The target is the saposin B-type domain of mouse prosaposin.

Target sequence (residues unprefixed): NGGFCEVCKKLVLYLEHNLEKNSTKEEILAALEKGCSFLPDPYQKQCDDFVAEYEPLLLEILVEVMDPGFVCSKIGVCPSAY

Starting antibody Fv (heavy chain H: and light chain L:, each numbered sequentially): VH: EVQLVQSGAEVKKPGESLKISCKGSGYTFTDYFIGWVRQMPGKGLEWMGDINVDSSYAYYSEKFKVQVTISADKSISTAYLQWSSLKASDTAMYYCARTSEYSGSVLAYWGQGTLVTVSS VL: DIVMTQTPLSLSVTPGQPASISCRSSQSLLLKPRPEQLHWYLQKPGQSPQLLIYEVSNRYEGVPDRFSGSGSGTDFTLKISRVEAEDVGVYYCMQEYLLRTTFGQGTKVEIK

Modelled complex:
Amino acid sequence: NGGFCEVCKKLVLYLEHNLEKNSTKEEILAALEKGCSFLPDPYQKQCDDFVAEYEPLLLEILVEVMDPGFVCSKIGVCPSAY
Amino acid sequence: EVQLVQSGAEVKKPGESLKISCKGSGYTFTDYFIGWVRQMPGKGLEWMGDINVDSSYAYYSEKFKVQVTISADKSISTAYLQWSSLKASDTAMYYCARTSEYSGSVLAYWGQGTLVTVSS
Amino acid sequence: DIVMTQTPLSLSVTPGQPASISCRSSQSLLLKPRPEQLHWYLQKPGQSPQLLIYEVSNRYEGVPDRFSGSGSGTDFTLKISRVEAEDVGVYYCMQEYLLRTTFGQGTKVEIK
């Protein structure tokens, strides 16, 4: 779990750039489930593992905030904003 | 050594604007969030909001969302709390605090406080 | 919002005796896989708050081992095994759940 900080930031940054701020939970869920495939190869497996474990928490936070440092720190995978 | 130094005490009248500051030193400013906490005279602590000072993204308690603005200038390692129009009920001690190295939800280092007195 | 209720609100303790402070949340703070964000602070007279315990049971650097935290879900406890004069002040629990942070109302600890 401690190794998810970087992949969380990459995924949330992707979501921030590709979703509108008023996206529904359904739109965010769909983007989460596809988003890992858009990351560079070294990160895709780790991203899949991260999403499998954190998806429910991510959905609750991402409806409100898409700042990568804020999201990833508040869900507990990064110790700080960077 | 980590330090947060806040601006000095303020005595204001209702309707006036105010911006108080919190300067961080002894660490990389953009690596941590800064939170703001209010303590009314004789009362407990109230969380007001925090800010990712690297991105300038601020998140507010619903109670304070329309009452104050939280901002930062990372070029001078300083966070701010600002009112556009003070009320007598804003009389309080205001603390800034930096998050811990363990969690972005834990307030580990605190400033000395800024006493704001608003009287008509 | 989650309401954090501390008991007692005031505590008068003979030096060297133990003290126990309870903090109850209006709903569970469990939000797996994230550790529960329940923290304890001490505000000594005339001072800024200081962090004692983070994430339920972890003592922050420099905090004496006479302080300990425990609990889960809705019920959390701070214990001081032997109260000293320097422990006087107001103790607060603080929680964060889905971005929303609240403090308990505080417990004043005095020496008698």

All structures and binding effects described here are computed predictions, not measurements.

Problem: H:Ser103 grazes Pro79, while L:Leu99 packs against Ile61, Glu64, Phe70 and Lys74. How does a variant with H:Ser103Tyr and L:Leu99Asp compare with the starting design, the first incumbent?

Solution: Predicted binding is reduced, so neither mutation is kept. The tyrosine reaches Gly76 and Cys78, and the aspartate forms a salt bridge with Lys74 but gives up leucine's other partners. The lost hydrophobic packing may outweigh both gains.

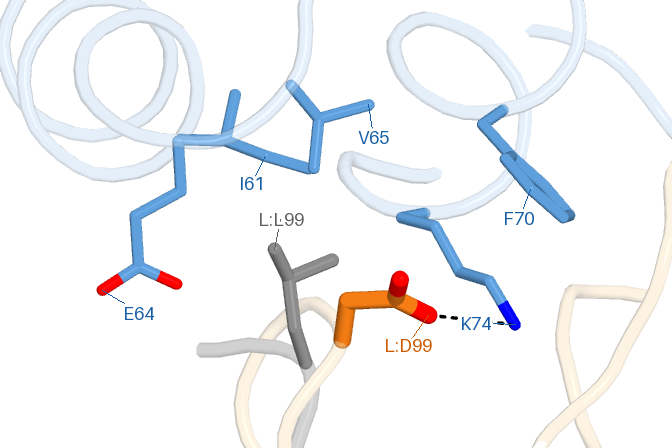
L:Leu99Asp, with the old side chain gray, the new one orange, and target residues Ile61, Glu64, Val65, Phe70 and Lys74 blue. Here and below, any dashes link polar atoms that lie close in one sampled model; the text follows the consensus of the predictions, so the two can differ.

Problem: H:Tyr59 hydrogen-bonds to Glu64 and lies against it, Val65 and Phe70; L:Leu98 touches Glu60. What do H:Tyr59Asn and L:Leu98Lys do?

Solution: They are expected to reduce affinity, and the incumbent stays. Lysine adds a salt bridge with Glu60, but asparagine retains only Phe70. The new charge pair probably cannot replace the ring's broad contact.

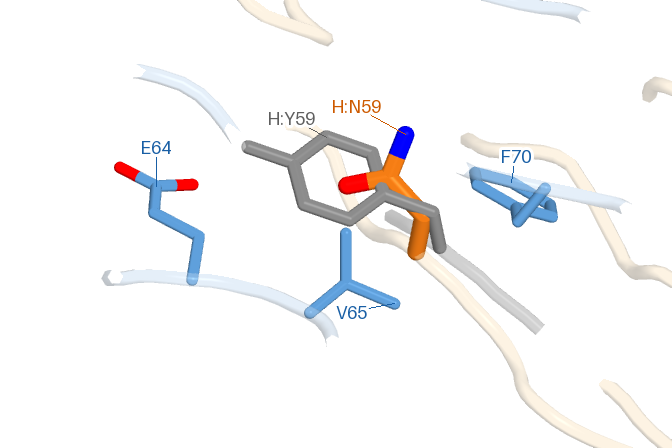
H:Tyr59Asn beside Glu64, Val65 and Phe70.

Problem: H:Asn52 hydrogen-bonds to Asp67, and H:Tyr102 brushes Pro79. What follows from H:Asn52Tyr with H:Tyr102Phe?

Solution: Predicted binding is slightly improved, and this variant becomes the incumbent. H:Tyr52 trades the hydrogen bond for packing against Gly69, Phe70 and Ser73, while H:Phe102 makes no lasting contact. Aromatic packing on this helix plausibly helps, though the two mutations' effects cannot be separated.

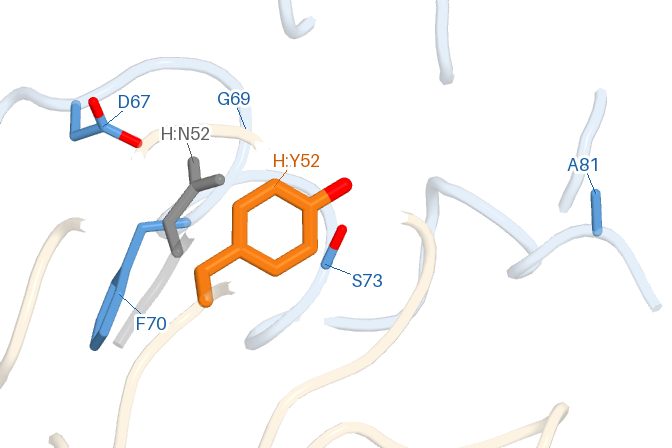
H:Asn52Tyr with Asp67, Gly69, Phe70 and Ser73.

Problem: H:Thr28 has no regular partner, whereas L:Pro33 rests on Glu53, Tyr54 and Leu57. How do H:Thr28Tyr and L:Pro33Leu fare?

Solution: Predicted binding is greatly reduced, and both are dropped. The tyrosine meets Tyr82 and the leucine keeps proline's partners, although nearby L:Leu31 loses Leu57. These contacts hardly explain so large a decline; proline's rigid ring may be shaping light-chain CDR1.

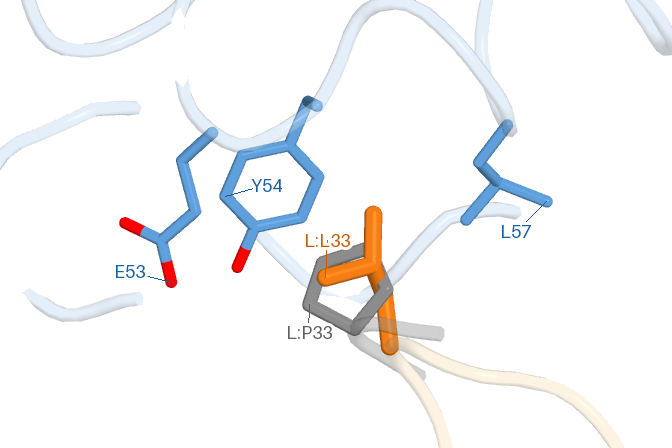
L:Pro33Leu against Glu53, Tyr54 and Leu57.

Problem: H:Tyr59 contacts Glu64, Val65 and Phe70, and H:Ser105 lacks a consistent contact. What is the effect of H:Tyr59Arg plus H:Ser105Gln?

Solution: The pair is expected to reduce affinity sharply and is discarded. Arginine forms a salt bridge with Glu64 and still touches Val65 and Phe70, while glutamine meets Lys74. However, H:Tyr57 loses Asp67 and L:Leu99 loses Ile61, suggesting that the longer side chains disturb the surrounding fit.

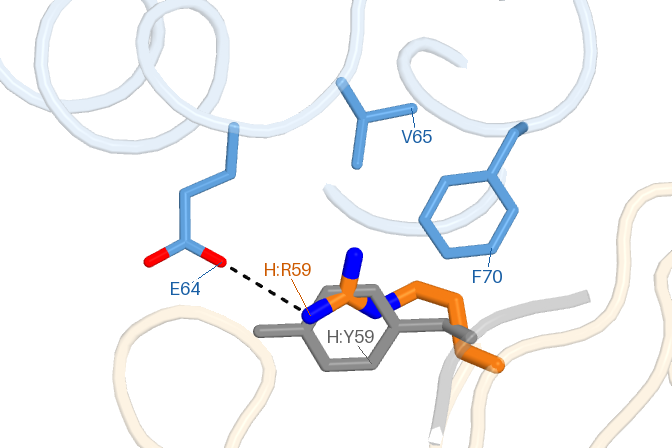
H:Tyr59Arg beside Glu64, Val65 and Phe70.

Problem: H:Ser55 hydrogen-bonds to Asp67, and L:Pro33 sits against Glu53, Tyr54 and Leu57. What happens with H:Ser55Tyr and L:Pro33Asn?

Solution: Predicted binding is greatly reduced, so the incumbent stands. The complex cannot be modelled reliably enough to assign new contacts. Losing serine's hydrogen bond, proline's rigidity or both could be responsible.

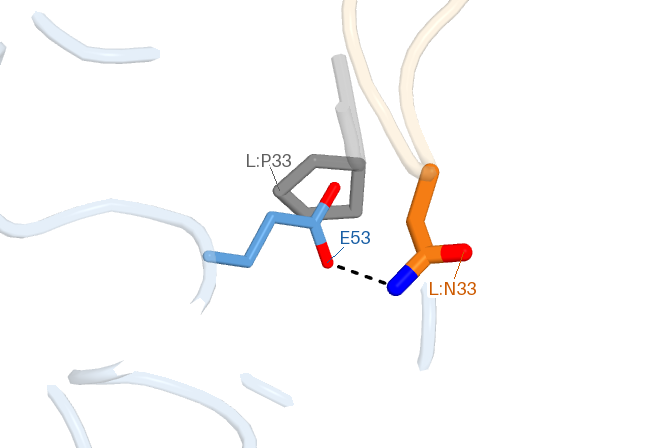
L:Pro33Asn near Glu53, with the old binder overlaid on the new pose.

Problem: H:Glu101 only skims Pro79 and Tyr82. What does H:Glu101Tyr do alone?

Solution: Predicted binding is essentially unchanged, and the mutation is not kept. Tyrosine merely brushes Cys78 and Pro79, so its ring apparently finds little to cover on the target's C-terminal tail.

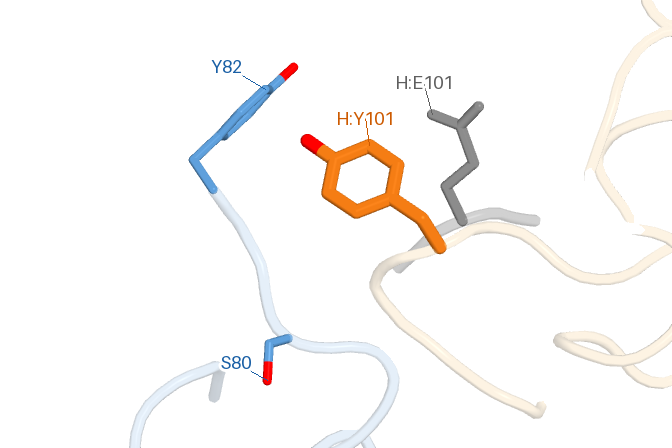
H:Glu101Tyr near Ser80 and Tyr82.

Problem: In the incumbent, neither H:Thr28 nor H:Asp31 consistently touches the target. How does H:Thr28Trp with H:Asp31Lys compare?

Solution: Expected affinity stays about the same, and the incumbent remains. Tryptophan finds no partner, while lysine gains a backbone hydrogen bond with Ser80. This extra contact with the tail seems to be worth little.

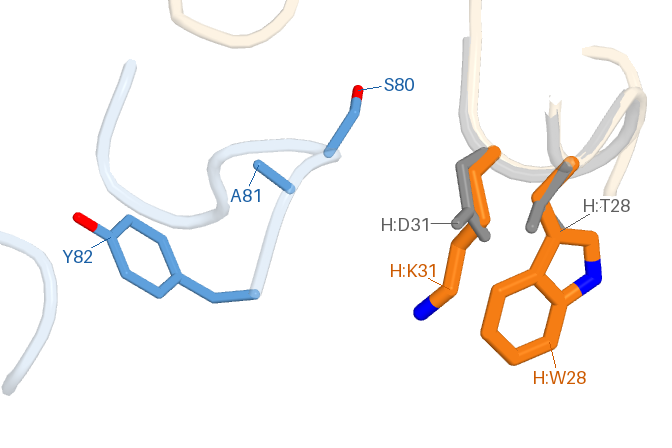
H:Asp31Lys and H:Thr28Trp with Ser80, Ala81 and Tyr82.

Problem: H:Asp31 has no stable partner, but H:Asp50 forms a salt bridge with Lys74. What results from H:Asp31Phe and H:Asp50Trp?

Solution: Predicted binding is about unchanged, so neither is adopted. Phenylalanine grazes Pro79, and tryptophan packs against Lys74. L:Glu96 now forms a salt bridge with that lysine, which may compensate for the missing aspartate.

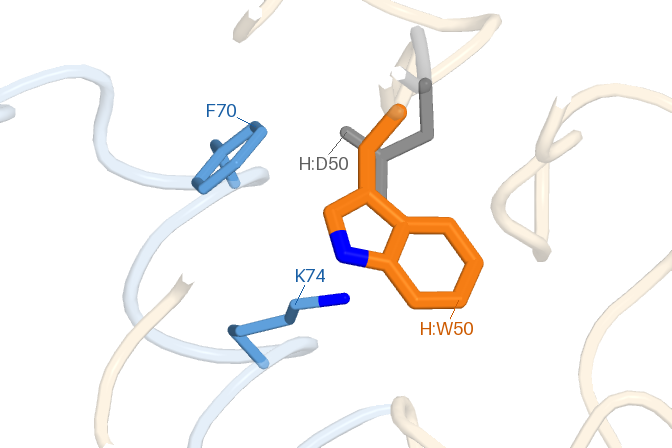
H:Asp50Trp beside Phe70 and Lys74.

Problem: H:Tyr52 covers Gly69, Phe70 and Ser73. How does H:Tyr52Asp fare?

Solution: This mutation is expected to reduce affinity, so tyrosine stays. Aspartate gives up the packing and sits close to Asp67. Both the missing ring and repulsion between the two carboxylates probably contribute, and restored heavy-chain contacts with Ala81 do not make up the difference.

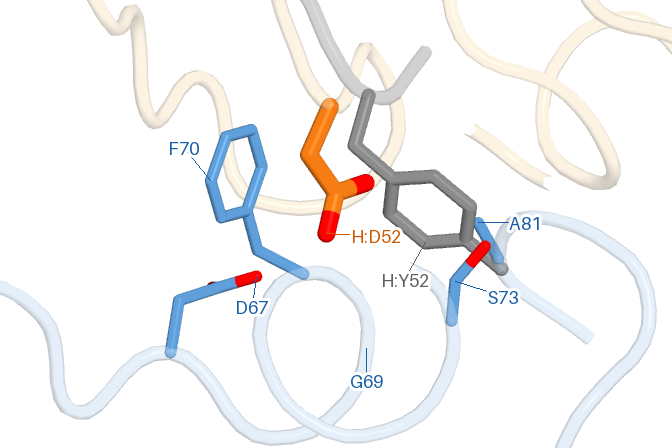
H:Tyr52Asp with Asp67, Gly69, Phe70 and Ser73.

Problem: H:Asp31 still makes no persistent contact. What does H:Asp31Phe do by itself?

Solution: It leaves predicted binding much as it was and is set aside. The new residue makes a backbone hydrogen bond with Ser80, as lysine does here, suggesting that the side chain's identity matters little.

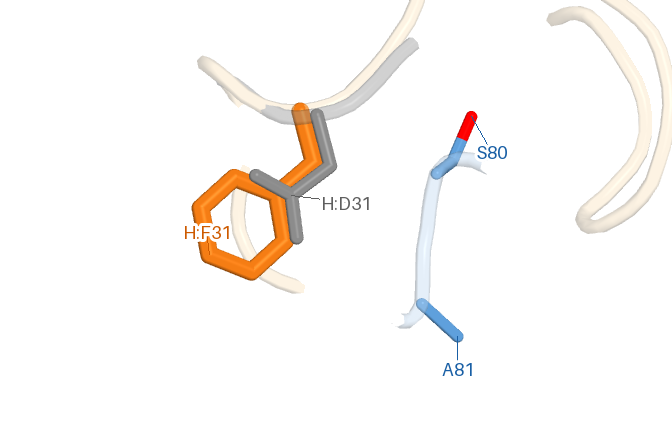
H:Asp31Phe near Ser80 and Ala81.

Problem: H:Glu101 lightly touches Pro79 and Tyr82, as L:Lys32 does Leu57. What comes of H:Glu101Leu with L:Lys32Leu?

Solution: Little change in affinity is expected, and the incumbent holds. H:Leu101 settles against Pro79, while L:Leu32 still only grazes Leu57. Both positions seem too peripheral for added hydrophobicity to count.

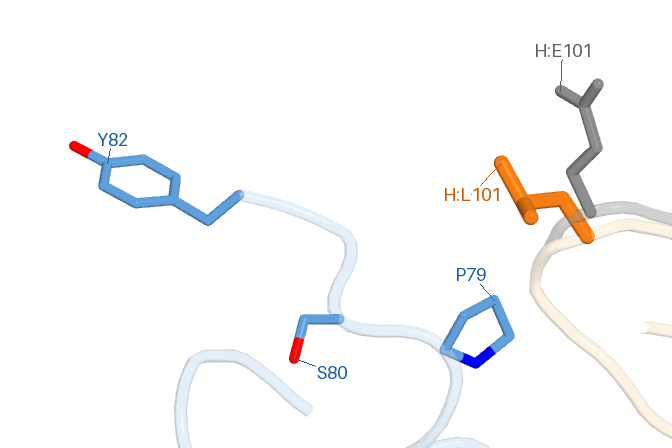
H:Glu101Leu with Pro79, Ser80 and Tyr82.

Problem: H:Tyr52 lies on Gly69, Phe70 and Ser73, and L:Pro33 on Glu53, Tyr54 and Leu57. How do H:Tyr52Thr and L:Pro33Tyr affect the design?

Solution: Predicted binding is greatly reduced, and the variant is rejected. Its placement on the target is too uncertain to read contacts. Every variant replacing L:Pro33 fares much worse, which fits a structural role for proline, although each also carries a second mutation.

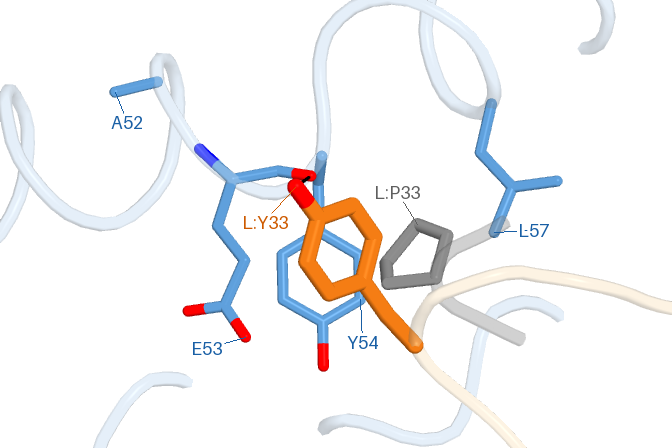
L:Pro33Tyr with Ala52, Glu53, Tyr54 and Leu57.

Problem: H:Tyr32 has no sustained contact, while H:Tyr57 packs against Val65, Asp67 and Phe70. What do H:Tyr32Phe and H:Tyr57Ile bring?

Solution: Predicted binding is roughly unchanged, and neither is carried forward. Phenylalanine brushes Pro79, and isoleucine keeps Asp67 and Phe70 but not Val65. H:Tyr59 also sheds some packing, so the contacts do not fully explain the tolerance; keeping Phe70 covered may suffice.

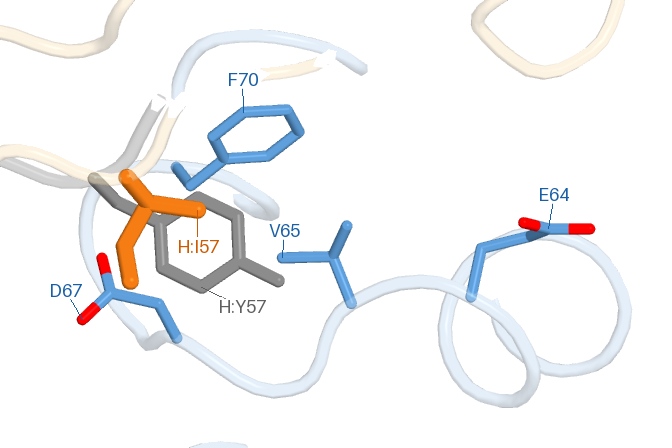
H:Tyr57Ile beside Glu64, Val65, Asp67 and Phe70.

Problem: H:Asp50 pairs with the charge of Lys74. What is the effect of H:Asp50Val alone?

Solution: Expected affinity hardly moves, so aspartate remains. Valine scarcely reaches Phe70 and Lys74, but L:Glu96 again takes up the salt bridge. The lysine can apparently be satisfied by an acid from either chain.

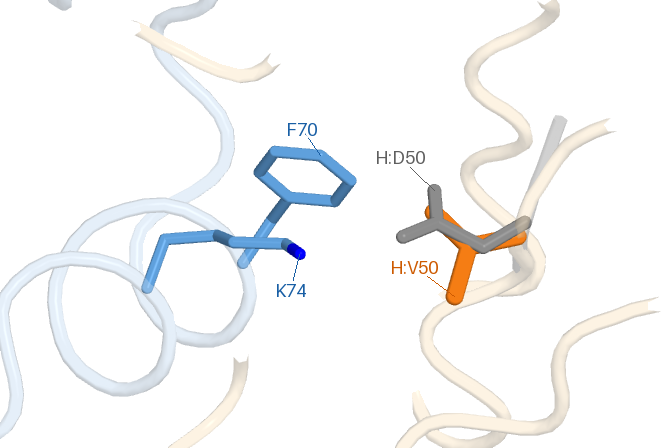
H:Asp50Val beside Phe70 and Lys74.

Problem: L:Lys32 grazes Leu57, while L:Arg34 packs against Leu57 and hydrogen-bonds to the Lys74 backbone. How do L:Lys32Pro and L:Arg34Leu compare with the incumbent?

Solution: Together they are expected to enhance affinity, making this variant the new incumbent. Proline still just brushes Leu57, leucine lies against Leu57 and Ile75, and L:Glu96 gains a salt bridge with Lys74. Leucine may suit this nonpolar patch, proline may stiffen the loop, and removing positive charge may ease the approach of Lys74. Neither mutation can be credited alone.

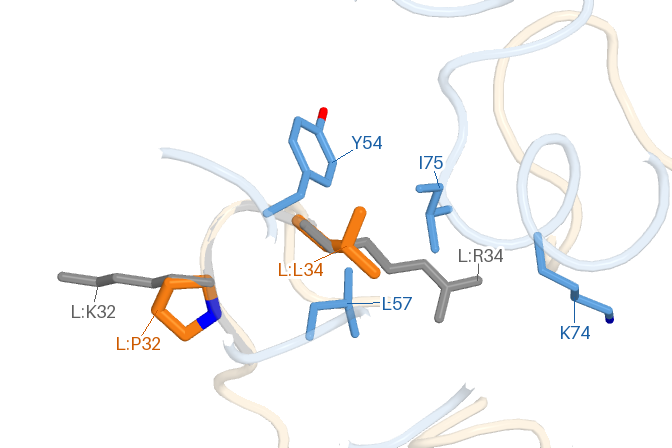
L:Arg34Leu and L:Lys32Pro with Tyr54, Leu57, Lys74 and Ile75.

Problem: H:Phe33 presses against Phe70, Ser73 and Lys74, and L:Leu98 against Glu60. What happens with H:Phe33Glu and L:Leu98Phe?

Solution: Predicted binding is strongly reduced, and both are abandoned. Glutamate keeps Phe70 and forms a salt bridge with Lys74, but H:Asp50 loses its own; L:Phe98 still touches Glu60. A likely cost is exchanging a central aromatic ring for another acid where the lysine already has partners.

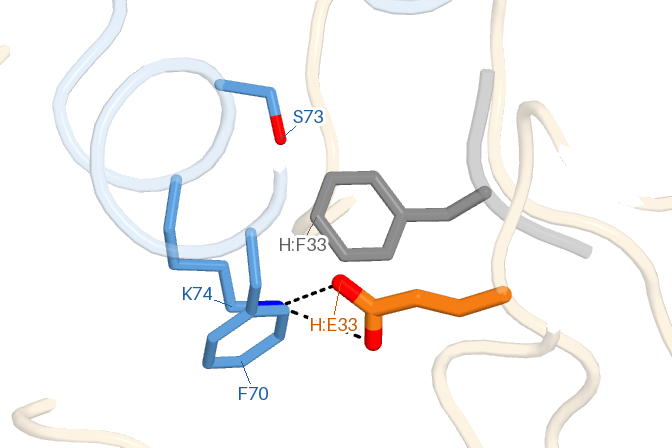
H:Phe33Glu with Phe70, Ser73 and Lys74.

Problem: H:Gly104 makes a backbone hydrogen bond with Lys74. What does H:Gly104Ala do?

Solution: Predicted binding is slightly improved, and the variant becomes the incumbent. Alanine packs against Lys74 in place of the hydrogen bond, while H:Tyr52 loses Ser73. The methyl group may fill a small space or restrain heavy-chain CDR3.

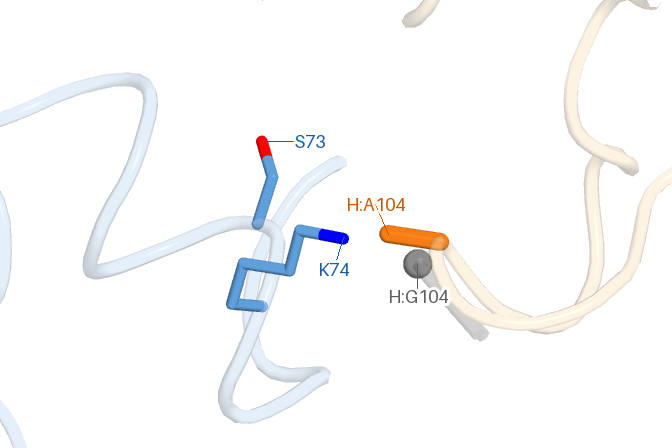
H:Gly104Ala beside Ser73 and Lys74.

The best design overall carries H:Asn52Tyr, H:Tyr102Phe, H:Gly104Ala, L:Lys32Pro and L:Arg34Leu. Its predicted binding is greatly improved over the start, and its interface is modelled with confidence.

Final sequence: VH: EVQLVQSGAEVKKPGESLKISCKGSGYTFTDYFIGWVRQMPGKGLEWMGDIYVDSSYAYYSEKFKVQVTISADKSISTAYLQWSSLKASDTAMYYCARTSEFSASVLAYWGQGTLVTVSS VL: DIVMTQTPLSLSVTPGQPASISCRSSQSLLLPPLPEQLHWYLQKPGQSPQLLIYEVSNRYEGVPDRFSGSGSGTDFTLKISRVEAEDVGVYYCMQEYLLRTTFGQGTKVEIK

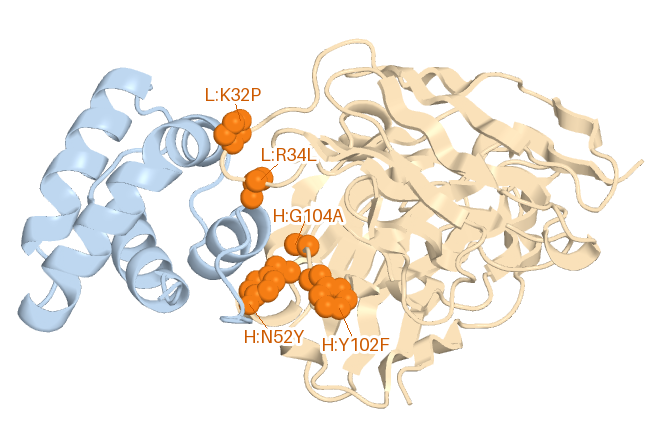
The final complex, with the target pale blue, the binder pale orange and side chains that differ from the start as orange spheres.

Against this target, the predictions favor aromatic and aliphatic packing around Phe70, supplied by H:Phe33, H:Tyr52, H:Tyr59 and L:Leu99, with either tyrosine or isoleucine at H:57. They also favor a nonpolar light-chain loop over Leu57 and Ile75, built from L:Leu31, L:Pro32, L:Pro33 and L:Leu34, and, more modestly, alanine at H:104 against Lys74. Polar partners complete the modelled interface: H:Ser55 for Asp67, H:Tyr59 and L:Arg100 for Glu64, and an acid, H:Asp50 or L:Glu96, for Lys74.

Although much of the evidence comes from paired mutations, the predictions argue against replacing L:Pro33, placing an acid beside Asp67, or trading central packing residues for charged ones, even when a salt bridge results. Extra contacts with the tail from Pro79 to Tyr82 are expected to bring little.